# Design review: a minibinder against an HTH hxlR-type domain-containing protein

The target was an HTH hxlR-type domain-containing protein from Alphaproteobacteria.

Target sequence: MEVSPALTDPTNPMHADCPGRDVFKLITGRWTLLILWSLKSGTLRFFQIRDQVEGVSERVLSSALKDLCRHGLISRHVEPSVPPKVSYSLTPCGAGLLDVMGQITGWIASELDTIEAAKRRYDES

Starting binder: SPRTTKALQPVFSALISVFFNLQKRAAREAGIDEDEGVDEKLRAALDALDAANENYDRVLDEES

The two are predicted to dock like this:
């Protein structure tokens, strides 16, 4: 729910000079959720991802896919055919991010009535 | 710091909005929900995410 880690901890994703900042920047990047979302249904080729991610250039998509692979959120597969076929799929880590996001939106939807009732009681007291 | 914490809120809000609108677009494509403007709302959320991230990065750099 909250993202309020200690800012003096080197492993803290909000620390300016730590690996956590790089991870935070990646997962909040414009293209990350779009690319991961496109891979929910299974393995896709580069052009299939490009077609589902509206507005992304091939240069930007190539760079984003490299970053996601480098951080372990997706896997790159090479089928040894002629010519070789390259495709991408979610790793457990990448799928885990989508799952966390879904849990947040799901919690909001399930608790909305309860939260609104509590607000009304507070405001009427 | 209070300044960096404050700059984080829009990043989180925009990220949740992006994911919410992705779910809504998927529901439209599955025929579960009628969608008026989900494509525009998703685009706006992505633009907001970009802007919030740029501001957060600037705030972090200024405090380092």
């Amino acid at each position: 729910m909250e993202v309020s880690p200690a800012l003096t901890d080197p492993t803290n994703p909000m620390h300016a000079d730590c690996p956590g900042r790089d991870v935070f920047k990646l997962i909040t990047g414009r293209w990350t959720l779009l690319i991961l979302w496109s891979l929910k249904s299974g393995t896709l080729r580069f052009f299939q991802i490009r077609d589902q991610v509206e507005g992304v250039s091939e240069r930007v998509l190539s760079s984003a896919l490299k970053d996601l692979c480098r951080h372990g959120l997706i896997s790159r597969h090479v089928e040894p055919s002629v010519p070789p076929k390259v495709s991408y799929s979610l790793t457990p880590c990448g799928a885990g991010l989508l799952d966390v996001m879904g849990q947040i939106t799901g919690w909001i939807a399930s608790e909305l009535d309860t939260i609104e009732a509590a607000k009304r009681r507070y405001d009427e007291s | 710091s209070p300044r960096t914490t404050k700059a984080l809120q829009p990043v989180f809000s925009a990220l949740i909005s992006v994911f919410f609108n992705l779910q809504k677009r998927a529901a439209r494509e599955a025929g579960i929900d009628e969608d008026e403007g989900v494509d525009e709302k998703l685009r706006a959320a992505l633009d907001a995410l970009d802007a919030a991230n740029e501001n957060y990065d600037r705030v972090l750099d200024e405090e380092s």

All structures and binding effects described here were predicted by computation, and none was measured.

## The hydrophobic face of helix 1

When introduced into this binder, phenylalanine 12 to tryptophan was predicted to impair binding severely. Phe12, on helix 1, had rested against the target's Ile104, and the candidate yielded no reliable complex. The larger indole may not have fitted there, and the replacement was dropped.

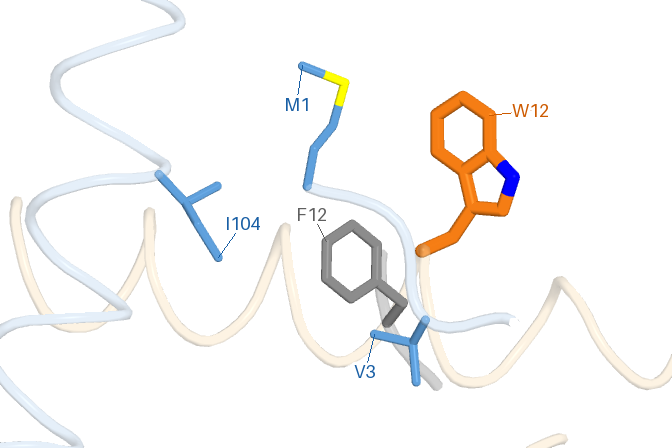
Phenylalanine 12 to tryptophan overlaid on the parent pose, with the old side chain gray, the new one orange, and target Met1, Val3 and Ile104 blue. The close-ups each come from a single predicted structure, whose polar contacts are dashed; only those that persist from model to model count as bonds in the text.

If phenylalanine 19 to tyrosine and leucine 60 to phenylalanine were tested together, they should, by prediction, come out about level with the parent sequence. Tyr19 kept the ring's contacts with target Leu33, Trp37, Leu98, Met101 and Gly102, reached Thr105, and hydrogen-bonded to the Leu98 backbone. On helix 2, Phe60 retained target Arg21 and added target Ala16. The extra contacts brought no net gain, and neither replacement was kept.

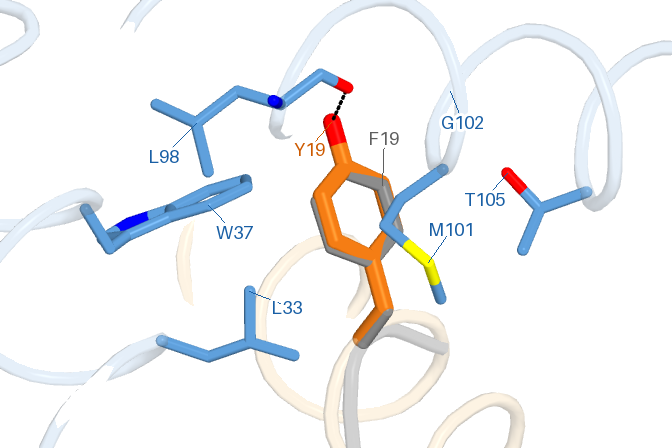
Phenylalanine 19 to tyrosine among target Leu33, Trp37, Leu98, Met101, Gly102 and Thr105.

Seemingly, the leucine 22 to phenylalanine candidate's predicted affinity was much lower than that of the parent sequence. Leu22 had sat against target Leu33, Leu34 and Trp37, whereas the candidate could not be placed with confidence. A rigid ring was probably too bulky for this patch, and leucine stayed.

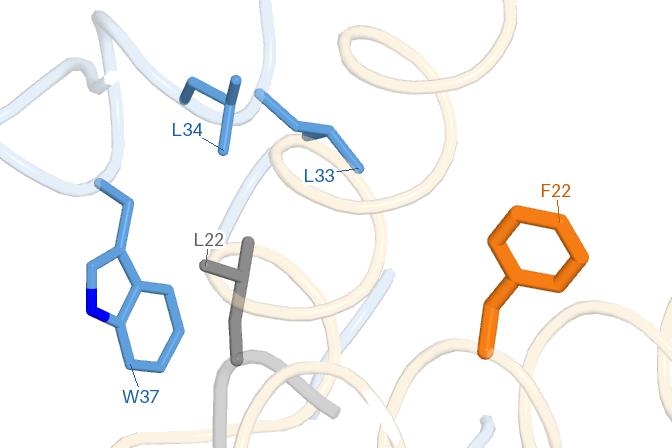
Leucine 22 to phenylalanine overlaid on the parent pose beside target Leu33, Leu34 and Trp37.

## Around target Arg30 and Leu33

Introducing aspartate 50 to tyrosine was predicted to weaken binding greatly. Asp50, on helix 2, had lain against target Arg30 and formed a salt bridge with it. No dependable complex emerged with tyrosine, plausibly because a neutral ring cannot supply that charge pairing, and the candidate was discarded.

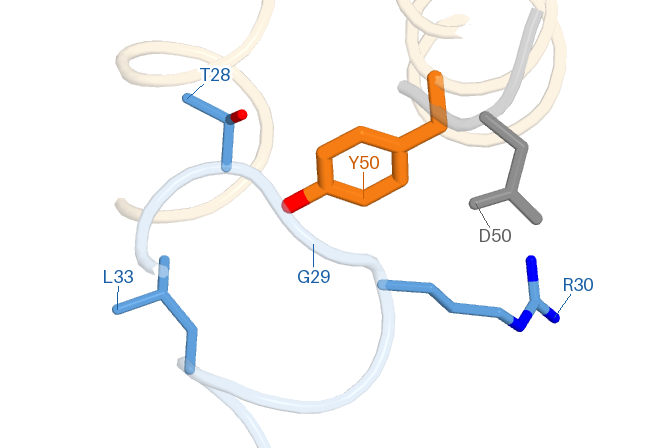
Aspartate 50 to tyrosine overlaid on the parent pose near target Thr28, Gly29, Arg30 and Leu33.

If tested, leucine 15 to alanine with phenylalanine 19 to tyrosine would be expected to fall behind the parent sequence. Ala15 still touched target Thr28 but no longer reached Leu33 or Met101, while Tyr19 met only target Trp37, Leu98 and Met101. Helix 2 also lost hydrogen bonds to target Arg30 and Thr28, and its Tyr56 left target Phe24. The shortened side chain at 15 was a likely cause, though it was not isolated. Both replacements were dropped.

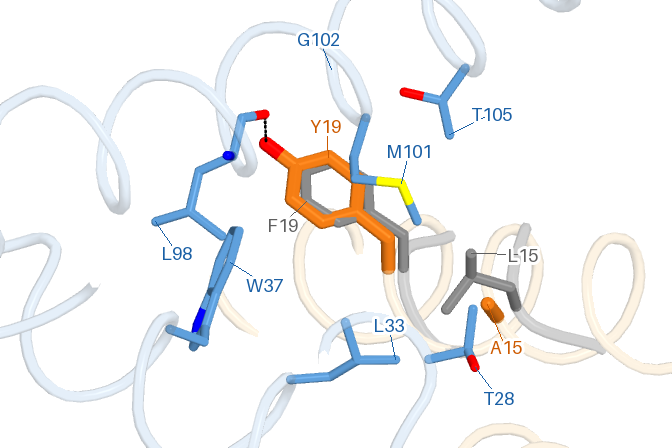
Leucine 15 to alanine and phenylalanine 19 to tyrosine, with target Thr28, Leu33, Trp37, Leu98 and Met101.

The leucine 46 to isoleucine candidate's computed affinity appeared far below that of the parent sequence. Leu46 had contacted target Arg30 and Leu34, with a backbone hydrogen bond to Arg30. The candidate had no trustworthy binding mode and was set aside. Branching nearer the backbone may have disturbed the fit of helix 2.

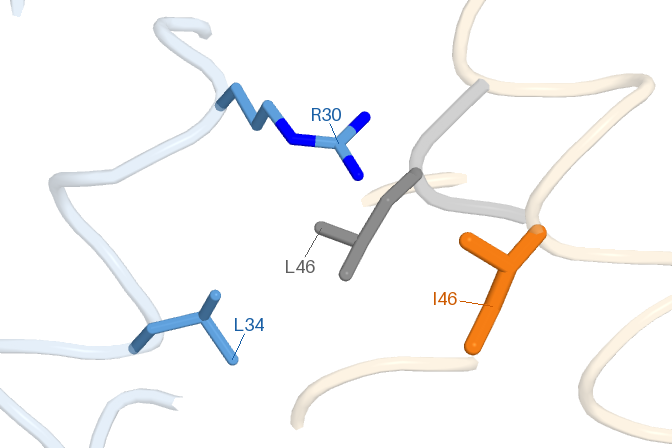
Leucine 46 to isoleucine overlaid on the parent pose beside target Arg30 and Leu34.

## Helix 2 and the target's arginines

When placed in this binder, leucine 60 to lysine was predicted to damage binding badly. Leu60 had leaned on target Arg21, so lysine would have brought two positive charges close together. That repulsion might explain why no convincing complex was found, and leucine remained.

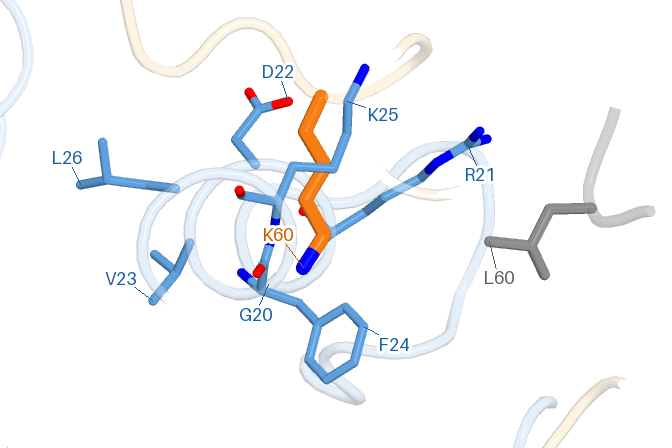
Leucine 60 to lysine overlaid on the parent pose near target Arg21, Phe24 and Lys25.

Were aspartate 47 to glutamate and leucine 49 to valine tested together, the prediction put them far behind the parent sequence. Asp47 had formed a salt bridge with target Arg30, and Leu49 had covered target Thr28. Both replacements preserved chemical character but altered reach, which perhaps left the candidate without a reliable pose. Neither was retained.

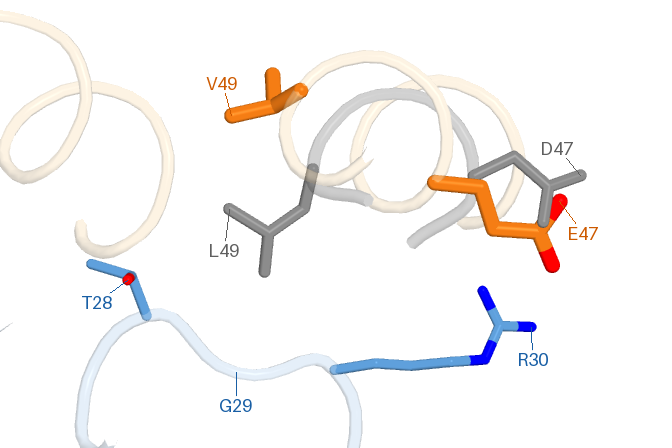
Aspartate 47 to glutamate and leucine 49 to valine overlaid on the parent pose near target Thr28, Gly29 and Arg30.

## The patch around target Trp37

Seemingly, the leucine 22 to isoleucine candidate's modelled affinity was much higher than that of the parent sequence. Ile22 met the same target residues, Leu33, Leu34 and Trp37, while the binder's Ala26 gained contact with Trp37 and its Val18 lost contact with Leu33. The different branching may have let helix 1 settle closer to Trp37, although so modest a change in contacts hardly explained the size of the gain. This candidate became the parent sequence.

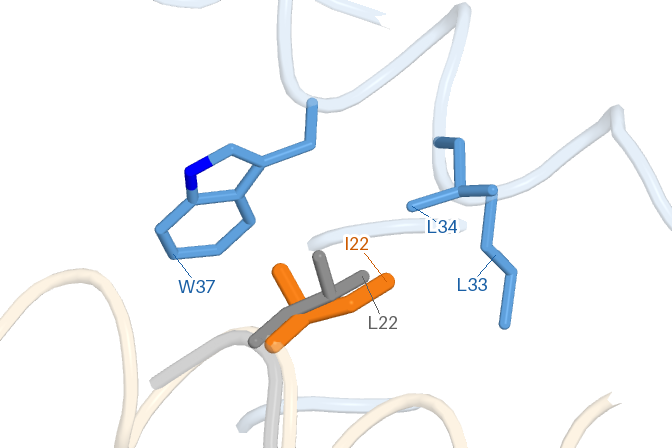
Leucine 22 to isoleucine against target Leu33, Leu34 and Trp37.

## Along the length of helix 2

Once introduced, leucine 60 to arginine was predicted to impair binding sharply. Leucine's packing against target Arg21 gave way to an uncertain pose, and the candidate was dropped. As with lysine, a positive charge probably sat poorly beside that arginine.

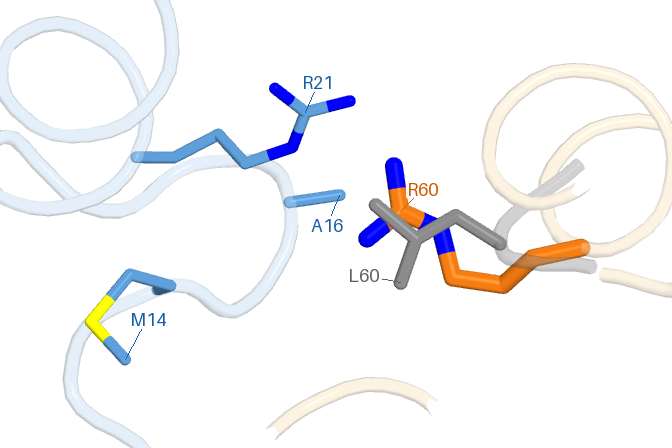
Leucine 60 to arginine overlaid on the parent pose near target Met14, Ala16 and Arg21.

If aspartate 50 to tryptophan were tested, it would be expected to trail the parent sequence by a wide margin. The replacement removed the carboxylate that had paired with target Arg30, and no credible complex resulted. As with tyrosine, lost charge or added bulk could have been responsible. Aspartate stayed.

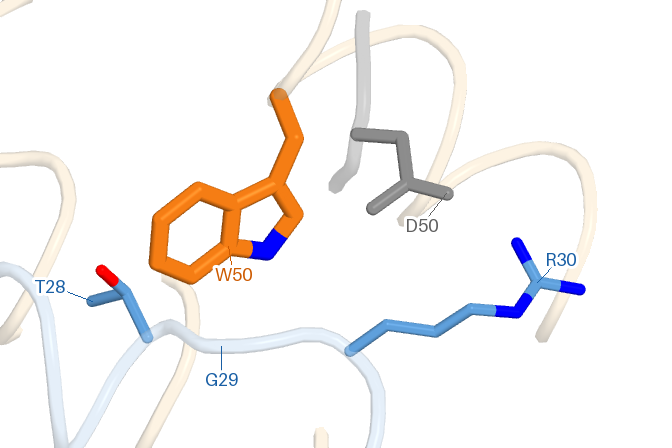
Aspartate 50 to tryptophan overlaid on the parent pose near target Thr28, Gly29 and Arg30.

For leucine 60 to phenylalanine alone, predicted affinity seemed far lower than for the parent sequence. Leu60 had packed against target Arg21, but this candidate could not be positioned reliably and was rejected. Phe60 had been tolerated alongside Tyr19 when position 22 was leucine, so its effect apparently depended on the surrounding sequence. The contacts did not explain why.

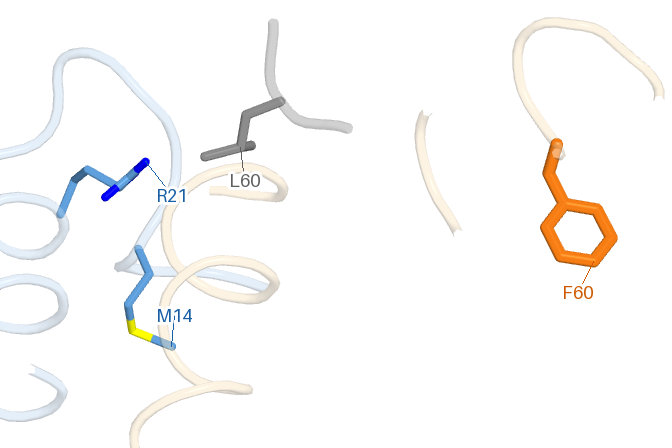
Leucine 60 to phenylalanine overlaid on the parent pose beside target Met14 and Arg21.

Introduced together, leucine 42 to isoleucine and leucine 46 to methionine were predicted to reduce binding greatly. Leu42 had only grazed target Leu34, while Leu46 had rested on both Leu34 and Arg30. The pair gave no dependable complex and was dropped. Together with the isoleucine result at 46, this suggested a need for leucine's shape there, though position 42 may have contributed.

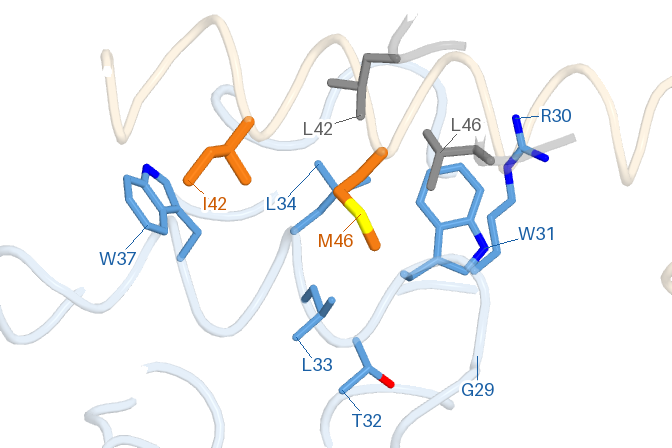
Leucine 42 to isoleucine and leucine 46 to methionine overlaid on the parent pose near target Arg30, Leu33, Leu34 and Trp37.

## Both helices around target Thr28

If leucine 15 to methionine were tested, it should, by prediction, come out ahead of the parent sequence. Met15 kept leucine's contacts with target Leu33 and Met101 and exchanged Thr28 for Ile27. Its longer, flexible side chain plausibly suited the site by reaching a more hydrophobic partner. The replacement was carried forward alongside Ile22.

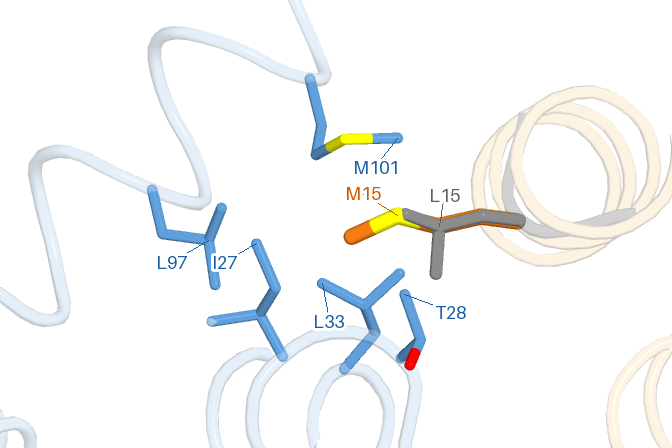
Leucine 15 to methionine among target Ile27, Thr28, Leu33, Leu97 and Met101.

With aspartate 50 to isoleucine and aspartate 61 to phenylalanine, computed affinity appeared much lower than that of the parent sequence. The aspartates had formed salt bridges with target Arg30 and Arg21, respectively, and the candidate lacked a convincing pose. Removing acids opposite a basic surface was the likely cause, although the two effects could not be separated. Neither replacement was kept.

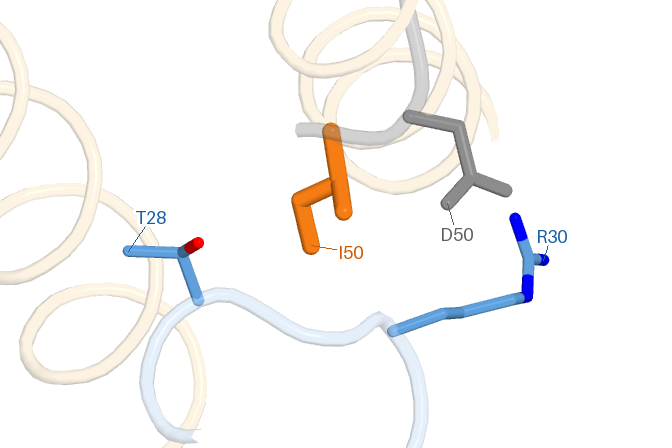
Aspartate 50 to isoleucine overlaid on the parent pose beside target Thr28 and Arg30.

## Helix 1 beside target Phe24

When introduced into this binder, leucine 8 to alanine and phenylalanine 12 to isoleucine were predicted to improve binding. In the parent sequence, Leu8 had touched target Pro13 and Phe24, and Phe12 by then also lay against Phe24. Both smaller residues kept Phe24, but the Pro13 contact disappeared, as did a hydrogen bond from Asn53 to target Thr28 and the salt bridge from Asp61 to target Arg21. These losses did not explain the gain, which may have come from reduced crowding. Both replacements entered the parent sequence, with no way to credit either alone.

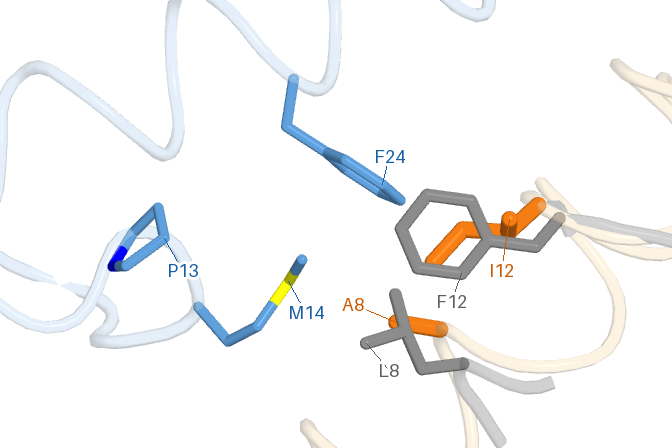
Leucine 8 to alanine and phenylalanine 12 to isoleucine near target Pro13, Met14 and Phe24.

## The salt bridge to target Arg30

If tested alone, aspartate 47 to glutamate would be expected to finish far behind the parent sequence. Asp47 had paired with target Arg30, and glutamate produced no reliable complex despite carrying the same charge. Its extra methylene may have misplaced the carboxylate, and aspartate was retained.

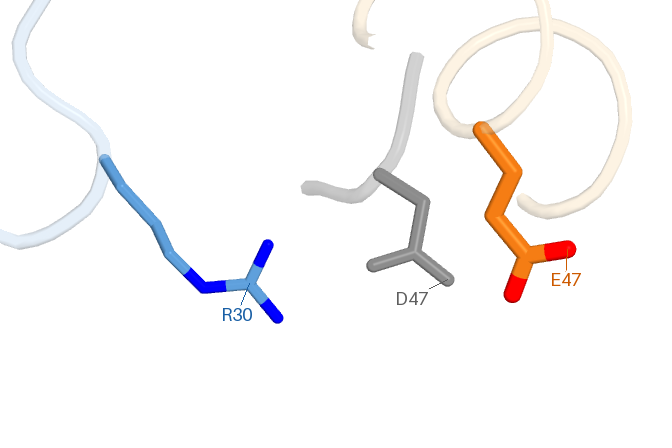
Aspartate 47 to glutamate overlaid on the parent pose beside target Arg30.

## The middle of helix 1

Seemingly, the candidate combining methionine 15 to glutamate with phenylalanine 19 to tryptophan had much lower predicted affinity than the parent sequence. Met15 and Phe19 had shared the hydrophobic surface around target Leu33 and Met101, and no trustworthy pose was found without them. A buried charge, an oversized ring or both could have been responsible. The pair was discarded.

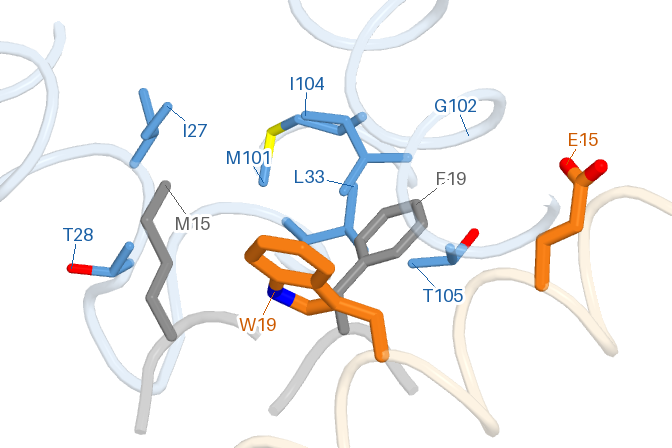
Methionine 15 to glutamate and phenylalanine 19 to tryptophan overlaid on the parent pose near target Ile27, Leu33, Met101 and Gly102.

Introducing valine 11 to isoleucine was predicted to impair binding severely. Val11 had fitted against target Phe24 and Thr28, whereas the candidate's placement was uncertain. The site may have lacked room for even one more carbon, and valine stayed.

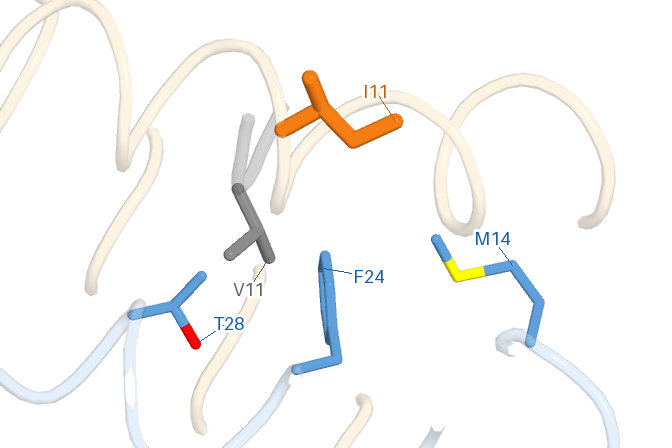
Valine 11 to isoleucine overlaid on the parent pose near target Met14, Phe24 and Thr28.

## The interface as a whole

The best design combined leucine 8 to alanine, phenylalanine 12 to isoleucine, leucine 15 to methionine and leucine 22 to isoleucine. It was predicted to bind far better than the starting binder, and its interface was modelled with confidence.

Final binder: SPRTTKAAQPVISAMISVFFNIQKRAAREAGIDEDEGVDEKLRAALDALDAANENYDRVLDEES

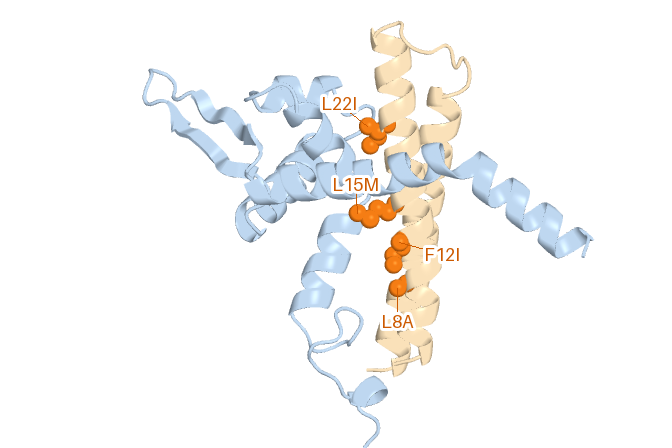
The final complex, with the target pale blue, the binder pale orange, and side chains that differ from the start as orange spheres.

On helix 1, the predictions favored closely fitted hydrophobic side chains. Ala8, Val11 and Ile12 gathered around target Phe24, flexible Met15 reached target Ile27, Leu33 and Met101, and Ile16 covered target Ile104. Aromatic Phe19 spanned the surface from target Leu33 and Trp37 to Gly102. Branched Ile22, Gln23 and Ala26 also met Trp37, with Gln23 hydrogen-bonding to target Thr105.

On helix 2, they favored short acids facing the target's basic residues: Asp47 and Asp50 opposite Arg30, and Asp57 opposite Lys25. Leucines at 46, 49 and 60 supplied packing, supported by Tyr56 and the hydrogen bonds of Asn53, though positions 53, 56 and 57 were never varied.

The predictions argued against larger side chains at 11, 12 and 22, positive charge at 60, and replacing Leu46, Asp47 or Asp50. Small or charged residues at 15 also looked unfavorable, though they appeared only in paired replacements. Overall, they favored precise hydrophobic shape and preserved charge pairing with target Arg30 over added bulk.